# An antibody Fv against an adenylation domain-containing protein, change by change

The surface this antibody covers combines loops bearing acidic residues with helices that expose glycine, alanine and larger nonpolar side chains. It belongs to an amino acid adenylation domain-containing protein from Actinomycetes, and the sequence used may represent a single domain.

Target: MTPVEERIAALWREVLGPDLASGTVIGVEDDFFTLGGTSMQAMALVQRLREEFGVAVGLSALLADATPGGIGAAVTAAGGALRS

Starting Fv: VH: EVQLLESGGGLVQPGGSLRLSCAASGFTFSDVRMSWVRQAPGKGLEWVSSIRWDGGSIYYADSVKGRFTISRDNSKNTLYLQMNSLRAEDTAVYYCARGYPSYEDDELSDIVWGQGTTVTVSS VL: QAVLTQPASLSASPGASASLTCTLRSGIGVAINLIYWYQQKPGSPPQYLLRYVSEILKQQGSGVPSRFSGSKDASANAGILLISGLQSEDEADYYCMIKHNRLKVFGGGTKLTVL

Predicted structure:
């Protein structure tokens, strides 16, 4: 995974919190909804993406491809980058 | 206009090989996941394989794993399916399908399938 | 056990509504799955209709009439495609699809007849 994808996978874990099975490793192709993500958690994730990368990647991107790989591509296309 | 055009189908004997191609136009091919989906005569849809925009992730249905190889050439806007050790149950219309674009809302509204290419595996 | 189960056929009258179900296997919760719907007319490739997680997280395909809508029935563990104001051109096969274990899985399809 790229550094952007690794950070996004970490966001998956942070947003899913205790709902995520213990010891689950989040890979580049793991779907947020299939991992148990709710629509409310998806809204929280979008807010975190905005805060972390400085770009407006929204719910439509999650409907398109709700994986760290897919969101990583959307962030990069929007000109986002890791903040210090 | 978004277009997907499959080719390479035909009649082949069991144990034979075919290579399917899917020529893509009207969108940025290197930005999307691509899939092969097949439909046996009179039957429903069966997903066969998918490939990520960069070739970084490839998945196969159990029914074809080890026999089929999906690939893409982004410089030629072309998706491929190499089919080896063909069996009668592989007889189907094979569609290529554009996955969901991840970047722009306008592209999210259009999921596109090709017209299909027919593979017949028979003695 | 099939991952997705759809009734093989359904009939409804013009102007009525049809409710097409897509039932997920026990152990796969409908609430956490993005459910895709496709229409296929005879001799044609499938066409995308819509995808649905919830009322705030859904998307209608381009050019798909608003009389097509998605929902879920949690008690039946099923996704639902609702077609209201049925027209003769709605006679087709309808497939649902989900991502399951990183794979795409289609239901068996429902043949809708408009009588």
């Amino acid at each position: 995974m790229t550094p952007v994808e690794e950070r996004i996978a970490a966001l998956w874990r942070e947003v899913l919190g205790p709902d995520l099975a213990s010891g689950t490793v989040i890979g580049v192709e793991d779907d947020f909804f299939t991992l148990g993500g709710t629509s409310m958690q998806a809204m929280a994730l979008v807010q975190r993406l905005r805060e972390e990368f400085g770009v407006a990647v929204g719910l439509s991107a999650l409907l398109a491809d709700a994986t760290p790989g897919g969101i990583g591509a959307a962030v990069t296309a929007a000109g986002g980058a890791l903040r210090s | 206009e978004v277009q997907l055009l499959e080719s390479g189908g035909g009649l082949v004997q069991p144990g034979g090989s075919l290579r399917l191609s899917c020529a893509a136009s009207g969108f940025t091919f290197s930005d999307v996941r691509m899939s092969w989906v097949r439909q046996a005569p009179g039957k429903g849809l069966e997903w066969v394989s998918s490939i990520r925009w960069d070739g970084g992730s490839i998945y196969y249905a159990d029914s074809v794993k080890g026999r089929f190889t999906i690939s893409r050439d982004n410089s030629k806007n072309t998706l491929y399916l190499q089919m080896n050790s063909l069996r009668a149950e592989d007889t189907a219309v094979y569609y290529c399908a554009r996955g969901y674009p991840s970047y722009e809302d306008d592209e999210l509204s259009d999921i596109v399938w090709g017209q299909g290419t027919t593979v017949t595996v028979s003695s | 056990q099939a991952v997705l189960t759809q009734p093989a056929s359904l009939s409804a009258s013009p102007g009525a509504s049809a409710s097409l179900t897509c039932t997920l296997r026990s152990g796969i919760g409908v609430a956490i799955n993005l459910i895709y719907w496709y229409q296929q007319k005879p001799g044609s490739p499938p066409q995308y209709l819509l995808r649905y997680v919830s009322e705030i997280l859904k998307q209608q395909g381009s050019g798909v009439p608003s009389r097509f809508s998605g929902s879920k029935d949690a008690s039946a563990n099923a996704g639902i495609l609702l077609i209201s104001g049925l027209q003769s051109e709605d006679e087709a096969d309808y497939y649902c699809m989900i991502k399951h274990n990183r794979l795409k899985v289609f239901g068996g399809g429902t043949k809708l007849t408009v009588l």

All structures here are predictions, and every effect on binding is computed from them, not measured. Antibody residues are labelled VH or VL and numbered sequentially along each chain.

At the start, VH Arg33, VH Arg52, VL Lys99 and VL Arg102 form salt bridges with the target's acidic loops. VH Trp53 and VH Tyr103 lie along the helix containing target Gly69 and Ala77, while CDR-L2 covers the area around target Ser39. Each mutant is compared with the baseline, the best design up to that point.

## VL I32S

This change is predicted to be beneficial and becomes part of the baseline. In CDR-L1, isoleucine rests against target Gly36. Serine keeps that contact and adds a hydrogen bond to the backbone of target Phe33, which suggests that a small polar group suits this exposed main chain better than a branched hydrocarbon.

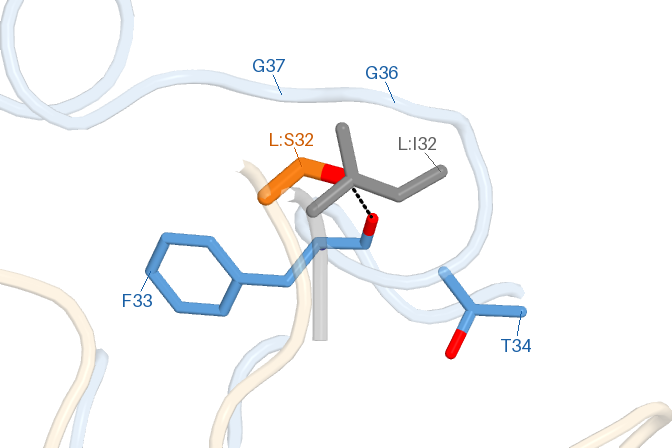
VL I32S beside target Phe33 and Gly36, with the old side chain in gray, the new one in orange and target residues in blue. In every panel, a dashed line is a polar contact in that particular model; a bond that most other predictions lack is treated as absent in the text.

## VL E55D

Shortening this CDR-L2 acid is predicted to be neutral, so glutamate stays. Neither side chain makes a lasting contact with the target, and the charge is unchanged.

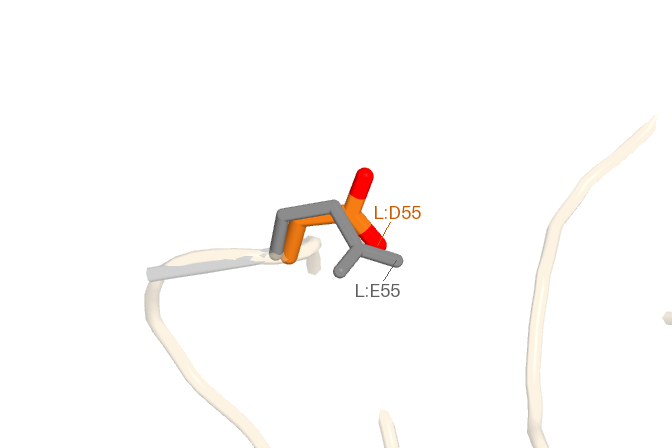
VL E55D, with no target residue near enough to be drawn.

## VL R51L

The modelled interaction gets much weaker, and the change is dropped. Although it is a framework residue, VL Arg51 touches target Leu63 and hydrogen-bonds to its backbone. Leucine's side chain cannot make that bond, a plausible cause of the loss, though the mutant cannot be placed reliably on the target.

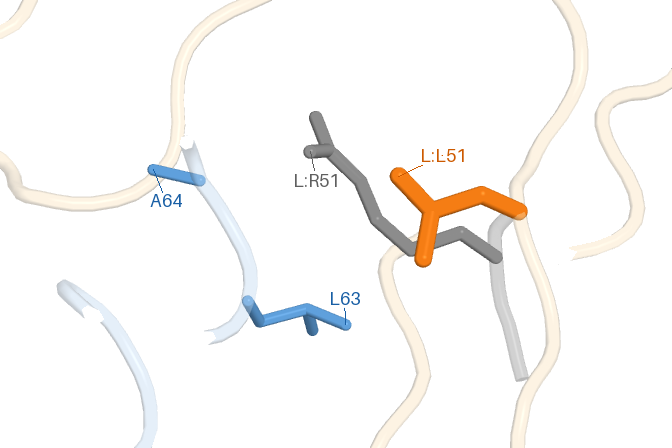
VL R51L near target Leu63 and Ala64.

## VH W53H

Histidine here is expected to reduce affinity sharply. The CDR-H2 tryptophan lies over target Gly69 and Gly70, where the absence of side chains lets a broad ring approach the helix backbone. A smaller, more polar ring probably covers this patch poorly, but the mutant's binding geometry is uncertain. Tryptophan stays.

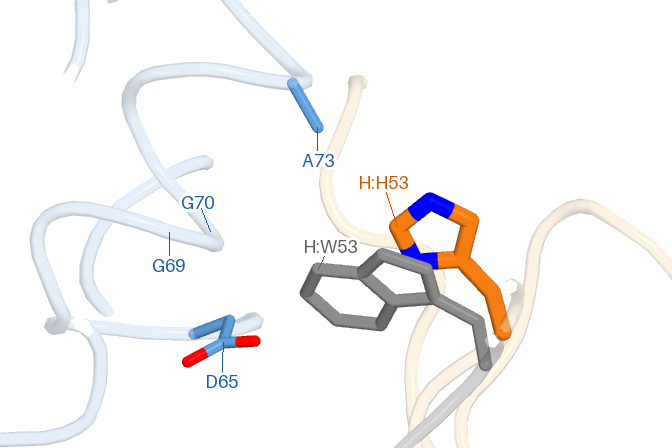
VH W53H with target Asp65, Gly69, Gly70 and Ala73.

## VL K99Y

This CDR-L3 change is predicted to be deleterious and is not kept. Lysine forms a salt bridge with target Asp31, whereas tyrosine finds no consistent partner. Elsewhere, VH Tyr103 loses a contact it has with target Ala73 in the baseline, and VL Ser32 loses its hydrogen bond to target Phe33, so the cost may extend beyond the missing charge.

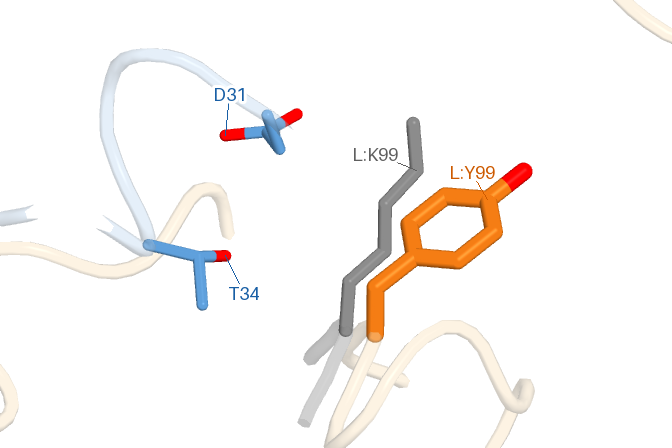
VL K99Y next to target Asp31 and Thr34.

## VH W53S

With serine, the modelled interaction becomes far weaker, and the baseline stands. The packing against target Gly69 and Gly70 disappears, and a hydrogen bond gained between VH Ser57 and target Glu29 does not compensate. Together with the histidine mutant, this points to a need for tryptophan's large flat surface.

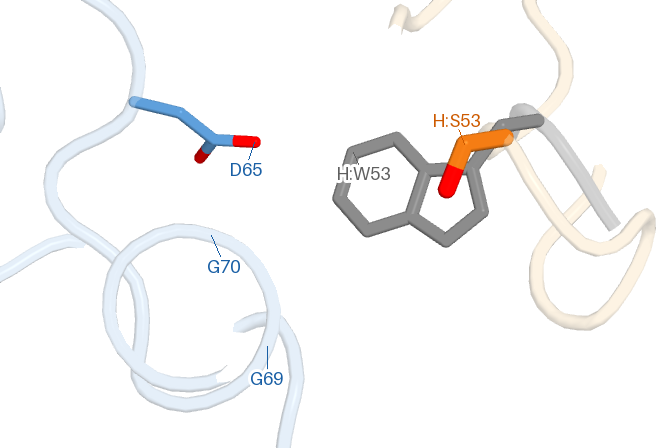
VH W53S facing target Asp65, Gly69 and Gly70.

## VH R33P

Proline in CDR-H1 is predicted to be strongly deleterious and is set aside. Arginine forms salt bridges with target Glu29 and Asp65 and a hydrogen bond with target Thr67. Proline offers none of this chemistry and may also distort the loop, although no dependable structure of the complex emerges to show it.

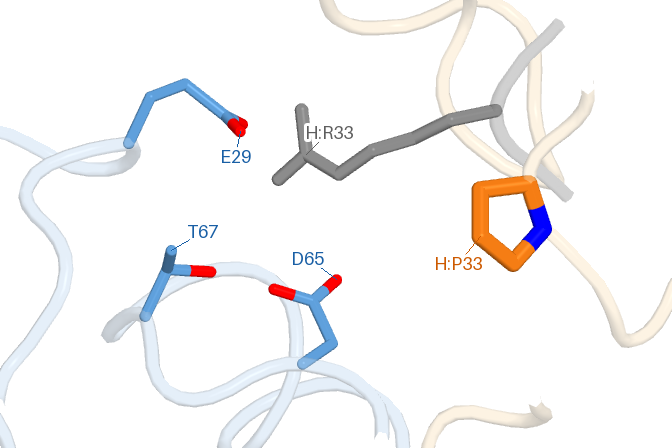
VH R33P with target Glu29, Asp65 and Thr67.

## VH R33K

Lysine is expected to reduce affinity greatly, so arginine remains. The salt bridges to target Glu29 and Asp65 survive, but the hydrogen bond to target Thr67 does not. Positive charge alone appears insufficient: arginine's flat guanidinium group may fit this cluster in a way that lysine's amine cannot.

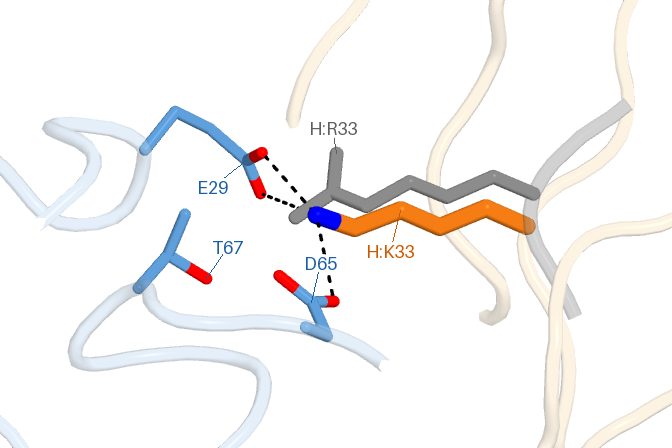
VH R33K among target Glu29, Asp65 and Thr67.

## VL R51W

The modelled interaction weakens severely, and tryptophan is rejected. With no trustworthy arrangement of the complex, its contacts are unknown. Since leucine also fares badly, nonpolar bulk seems a poor substitute for a long, flexible donor reaching the backbone of target Leu63.

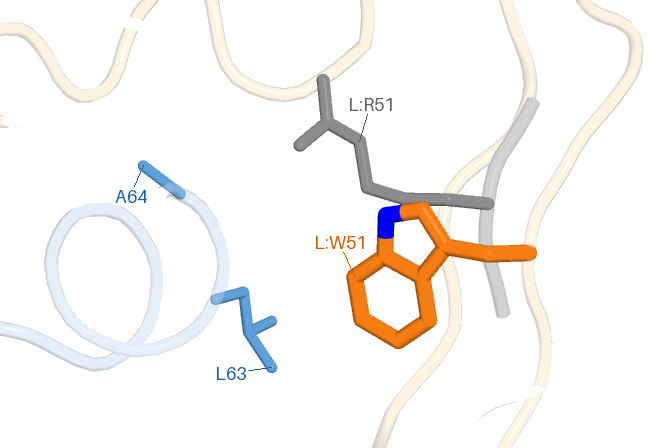
VL R51W beside target Leu63 and Ala64.

## VL L57N

A large loss of affinity is expected, and leucine is retained. This CDR-L2 residue nestles among target Phe33, Ser39, Leu59 and Leu63. Asparagine is similar in size, but its amide is probably too polar for this mostly hydrophobic patch. How the mutant would sit remains unresolved.

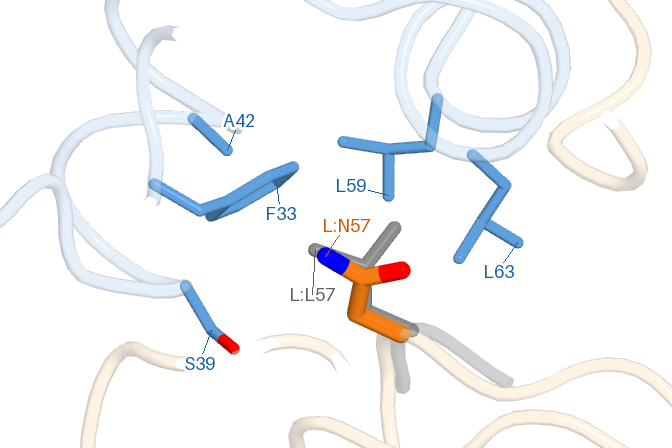
VL L57N, overlaid on the baseline's pose, with target Phe33, Ser39, Leu59 and Leu63.

## VH R52N

This CDR-H2 change is predicted to be highly deleterious and is discarded. Arginine forms a salt bridge with target Glu29, which the shorter, neutral asparagine only grazes. VH Ser57 gains a hydrogen bond to the same glutamate, apparently too little to replace the charge pair.

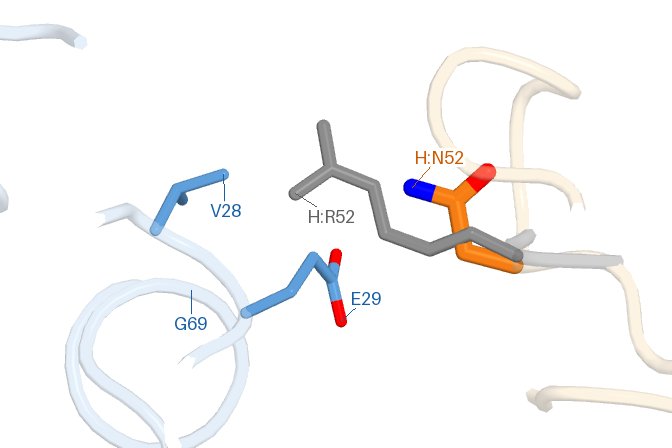
VH R52N near target Val28, Glu29 and Gly69.

## VH S102D

Aspartate makes the modelled interaction far weaker, so serine stays. In the baseline, this CDR-H3 serine hydrogen-bonds to the backbone of target Gly70. A carboxylate cannot donate such a bond and may be repelled by nearby target Asp65, though the mutant's placement is too uncertain to confirm either idea.

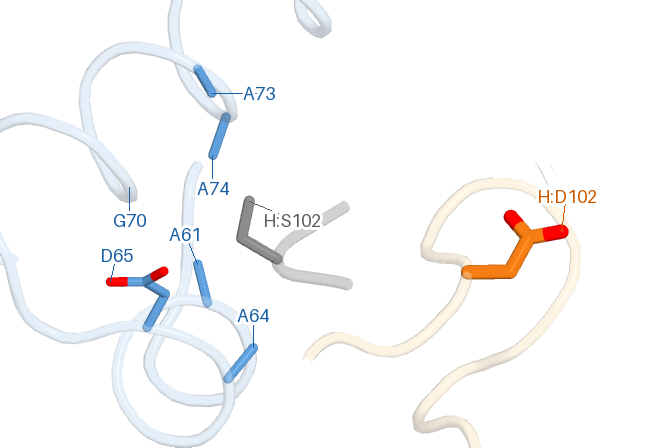
VH S102D, overlaid on the baseline's pose, with target Ala64, Asp65 and Gly70.

## VL L57F

Phenylalanine is expected to reduce affinity steeply and is not adopted. No convincing bound structure results. Taken with the asparagine mutant, this suggests that the patch around target Phe33, Leu59 and Leu63 selects for leucine's shape as well as its hydrophobicity.

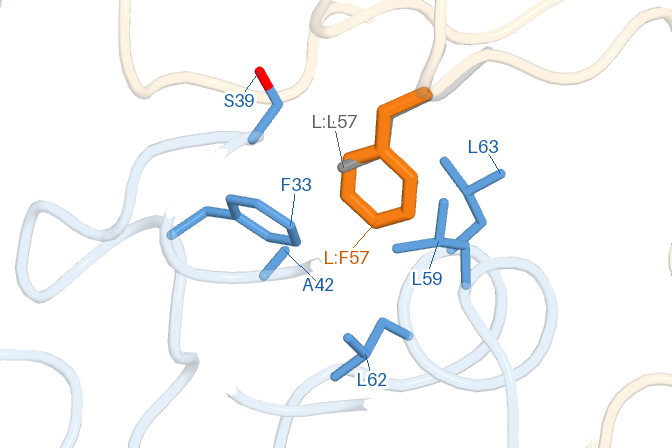
VL L57F among target Phe33, Ser39, Leu59 and Leu63.

## VH E104Y

The modelled interaction gets stronger, and this change joins VL I32S in the baseline. The CDR-H3 glutamate has no stable target contact, while tyrosine packs against target Ala61, although VH Tyr103 loses touch with target Ala73. The gain may come from the new packing, from removing a negative charge near an acidic surface, or from both.

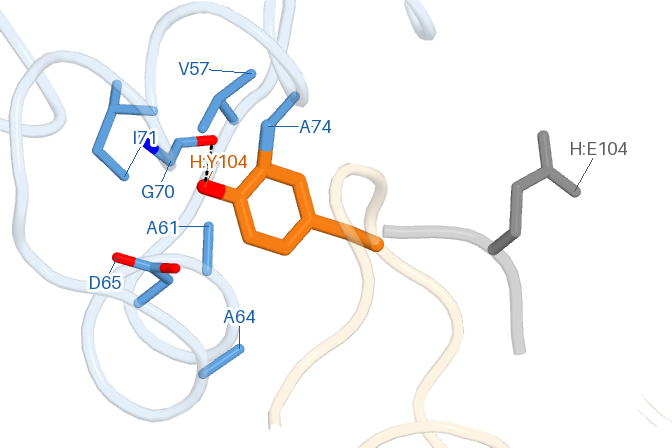
VH E104Y with target Ala61, Ala64, Asp65 and Ala74.

## VH R33Q

Glutamine is predicted to be very deleterious, leaving the baseline as it is. It can form hydrogen bonds but has no charge to pair with target Glu29 and Asp65, and the complex is poorly defined. The proline, lysine and glutamine mutants together imply that this site needs both arginine's charge and its geometry.

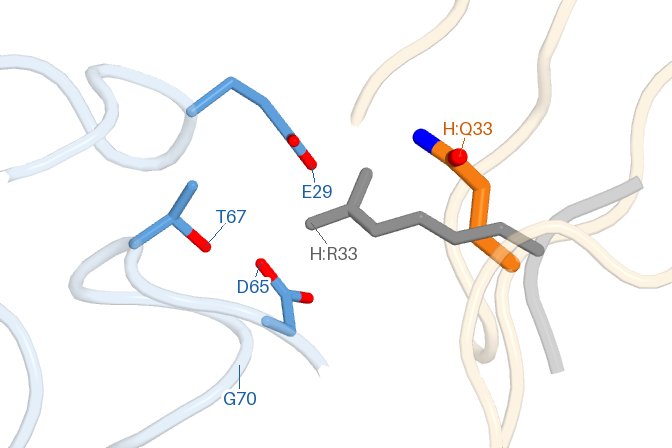
VH R33Q beside target Glu29, Asp65 and Thr67.

## VL S32I

Restoring the starting isoleucine is expected to reduce affinity, so serine is kept. Contact with target Gly36 persists, but the hydrogen bond to the backbone of target Phe33 goes. The preference for serine therefore holds with VH Tyr104 present.

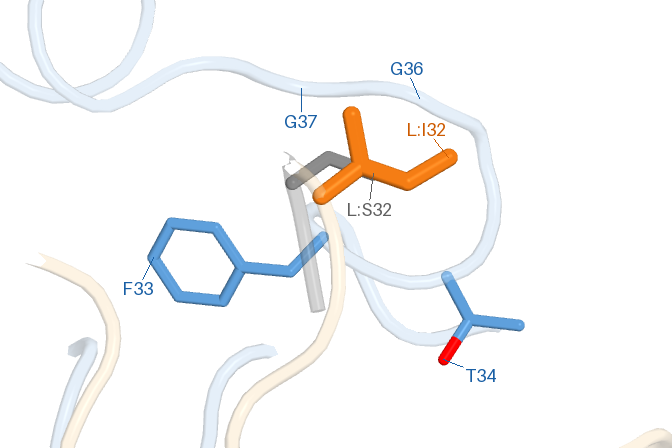
VL S32I next to target Phe33, Thr34, Gly36 and Gly37.

## VH Y100P

Proline is expected to enhance affinity and enters the baseline. Like tyrosine, it sits against target Ala64, and VH Ser102 now packs against target Gly70. The aromatic ring seems dispensable, and proline's restricted backbone may hold CDR-H3 in a shape that fits the target better.

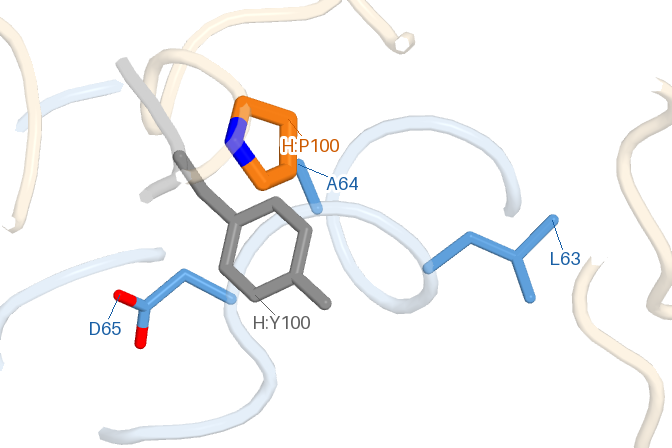
VH Y100P near target Leu63, Ala64 and Asp65.

## VL N101D

The modelled interaction is essentially unchanged, and asparagine remains. Neither residue engages the target consistently from this CDR-L3 position. VH Tyr103 loses its contact with target Ala74, at no evident cost.

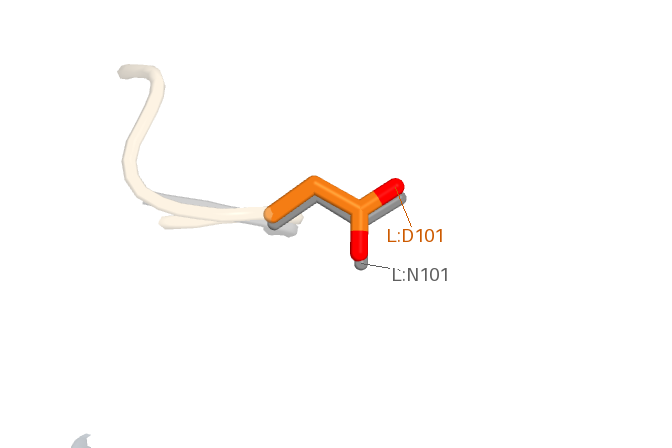
VL N101D, with no target residue within drawing range.

## VH Y100P/E104Y with VL I32S

The best design overall combines these changes, and its modelled interaction is far stronger than that of the starting Fv.

Final Fv: VH: EVQLLESGGGLVQPGGSLRLSCAASGFTFSDVRMSWVRQAPGKGLEWVSSIRWDGGSIYYADSVKGRFTISRDNSKNTLYLQMNSLRAEDTAVYYCARGPPSYYDDELSDIVWGQGTTVTVSS VL: QAVLTQPASLSASPGASASLTCTLRSGIGVASNLIYWYQQKPGSPPQYLLRYVSEILKQQGSGVPSRFSGSKDASANAGILLISGLQSEDEADYYCMIKHNRLKVFGGGTKLTVL

Its interface is predicted with confidence and retains the starting salt bridges. VH Arg33 no longer shows a hydrogen bond to target Thr67, which cautions against explaining the lysine result by that bond alone.

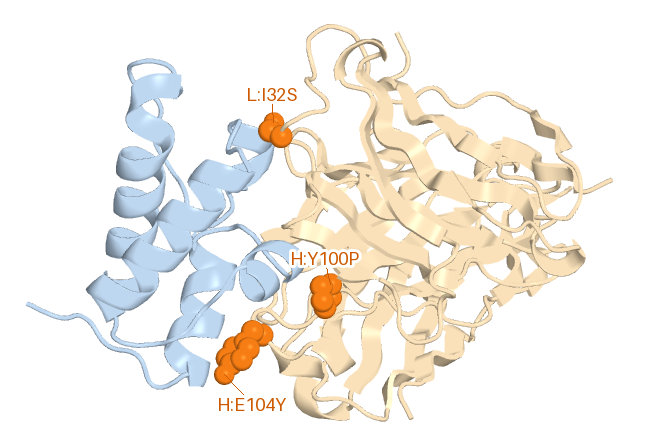
The whole final complex, with the target in pale blue, the Fv in pale orange and side chains that differ from the start as orange spheres.

## What this target wants from a binder

Opposite the acidic loops, the predictions favor positive side chains: VH Arg33 for target Glu29 and Asp65, VH Arg52 for target Glu29, and VL Lys99 for target Asp31. VL Arg102 also pairs with target Asp30, though no mutant tests it. Where target backbone is accessible, they favor hydrogen-bonding groups, with VL Ser32 at target Phe33 and VL Arg51 at target Leu63.

On the helices, shape appears to matter. The predictions favor the broad ring of VH Trp53 over the target's glycines, VL Leu57 in the hydrophobic patch, VH Pro100 against target Ala64 and VH Tyr104 against target Ala61.

They argue against removing the tested positive charges, exchanging VH Arg33 even for lysine, shrinking VH Trp53, making VL Leu57 polar or aromatic, and replacing VH Ser102 with an acid. Conservative changes at VL Glu55 and VL Asn101, which lack lasting target contacts, are predicted to make little difference.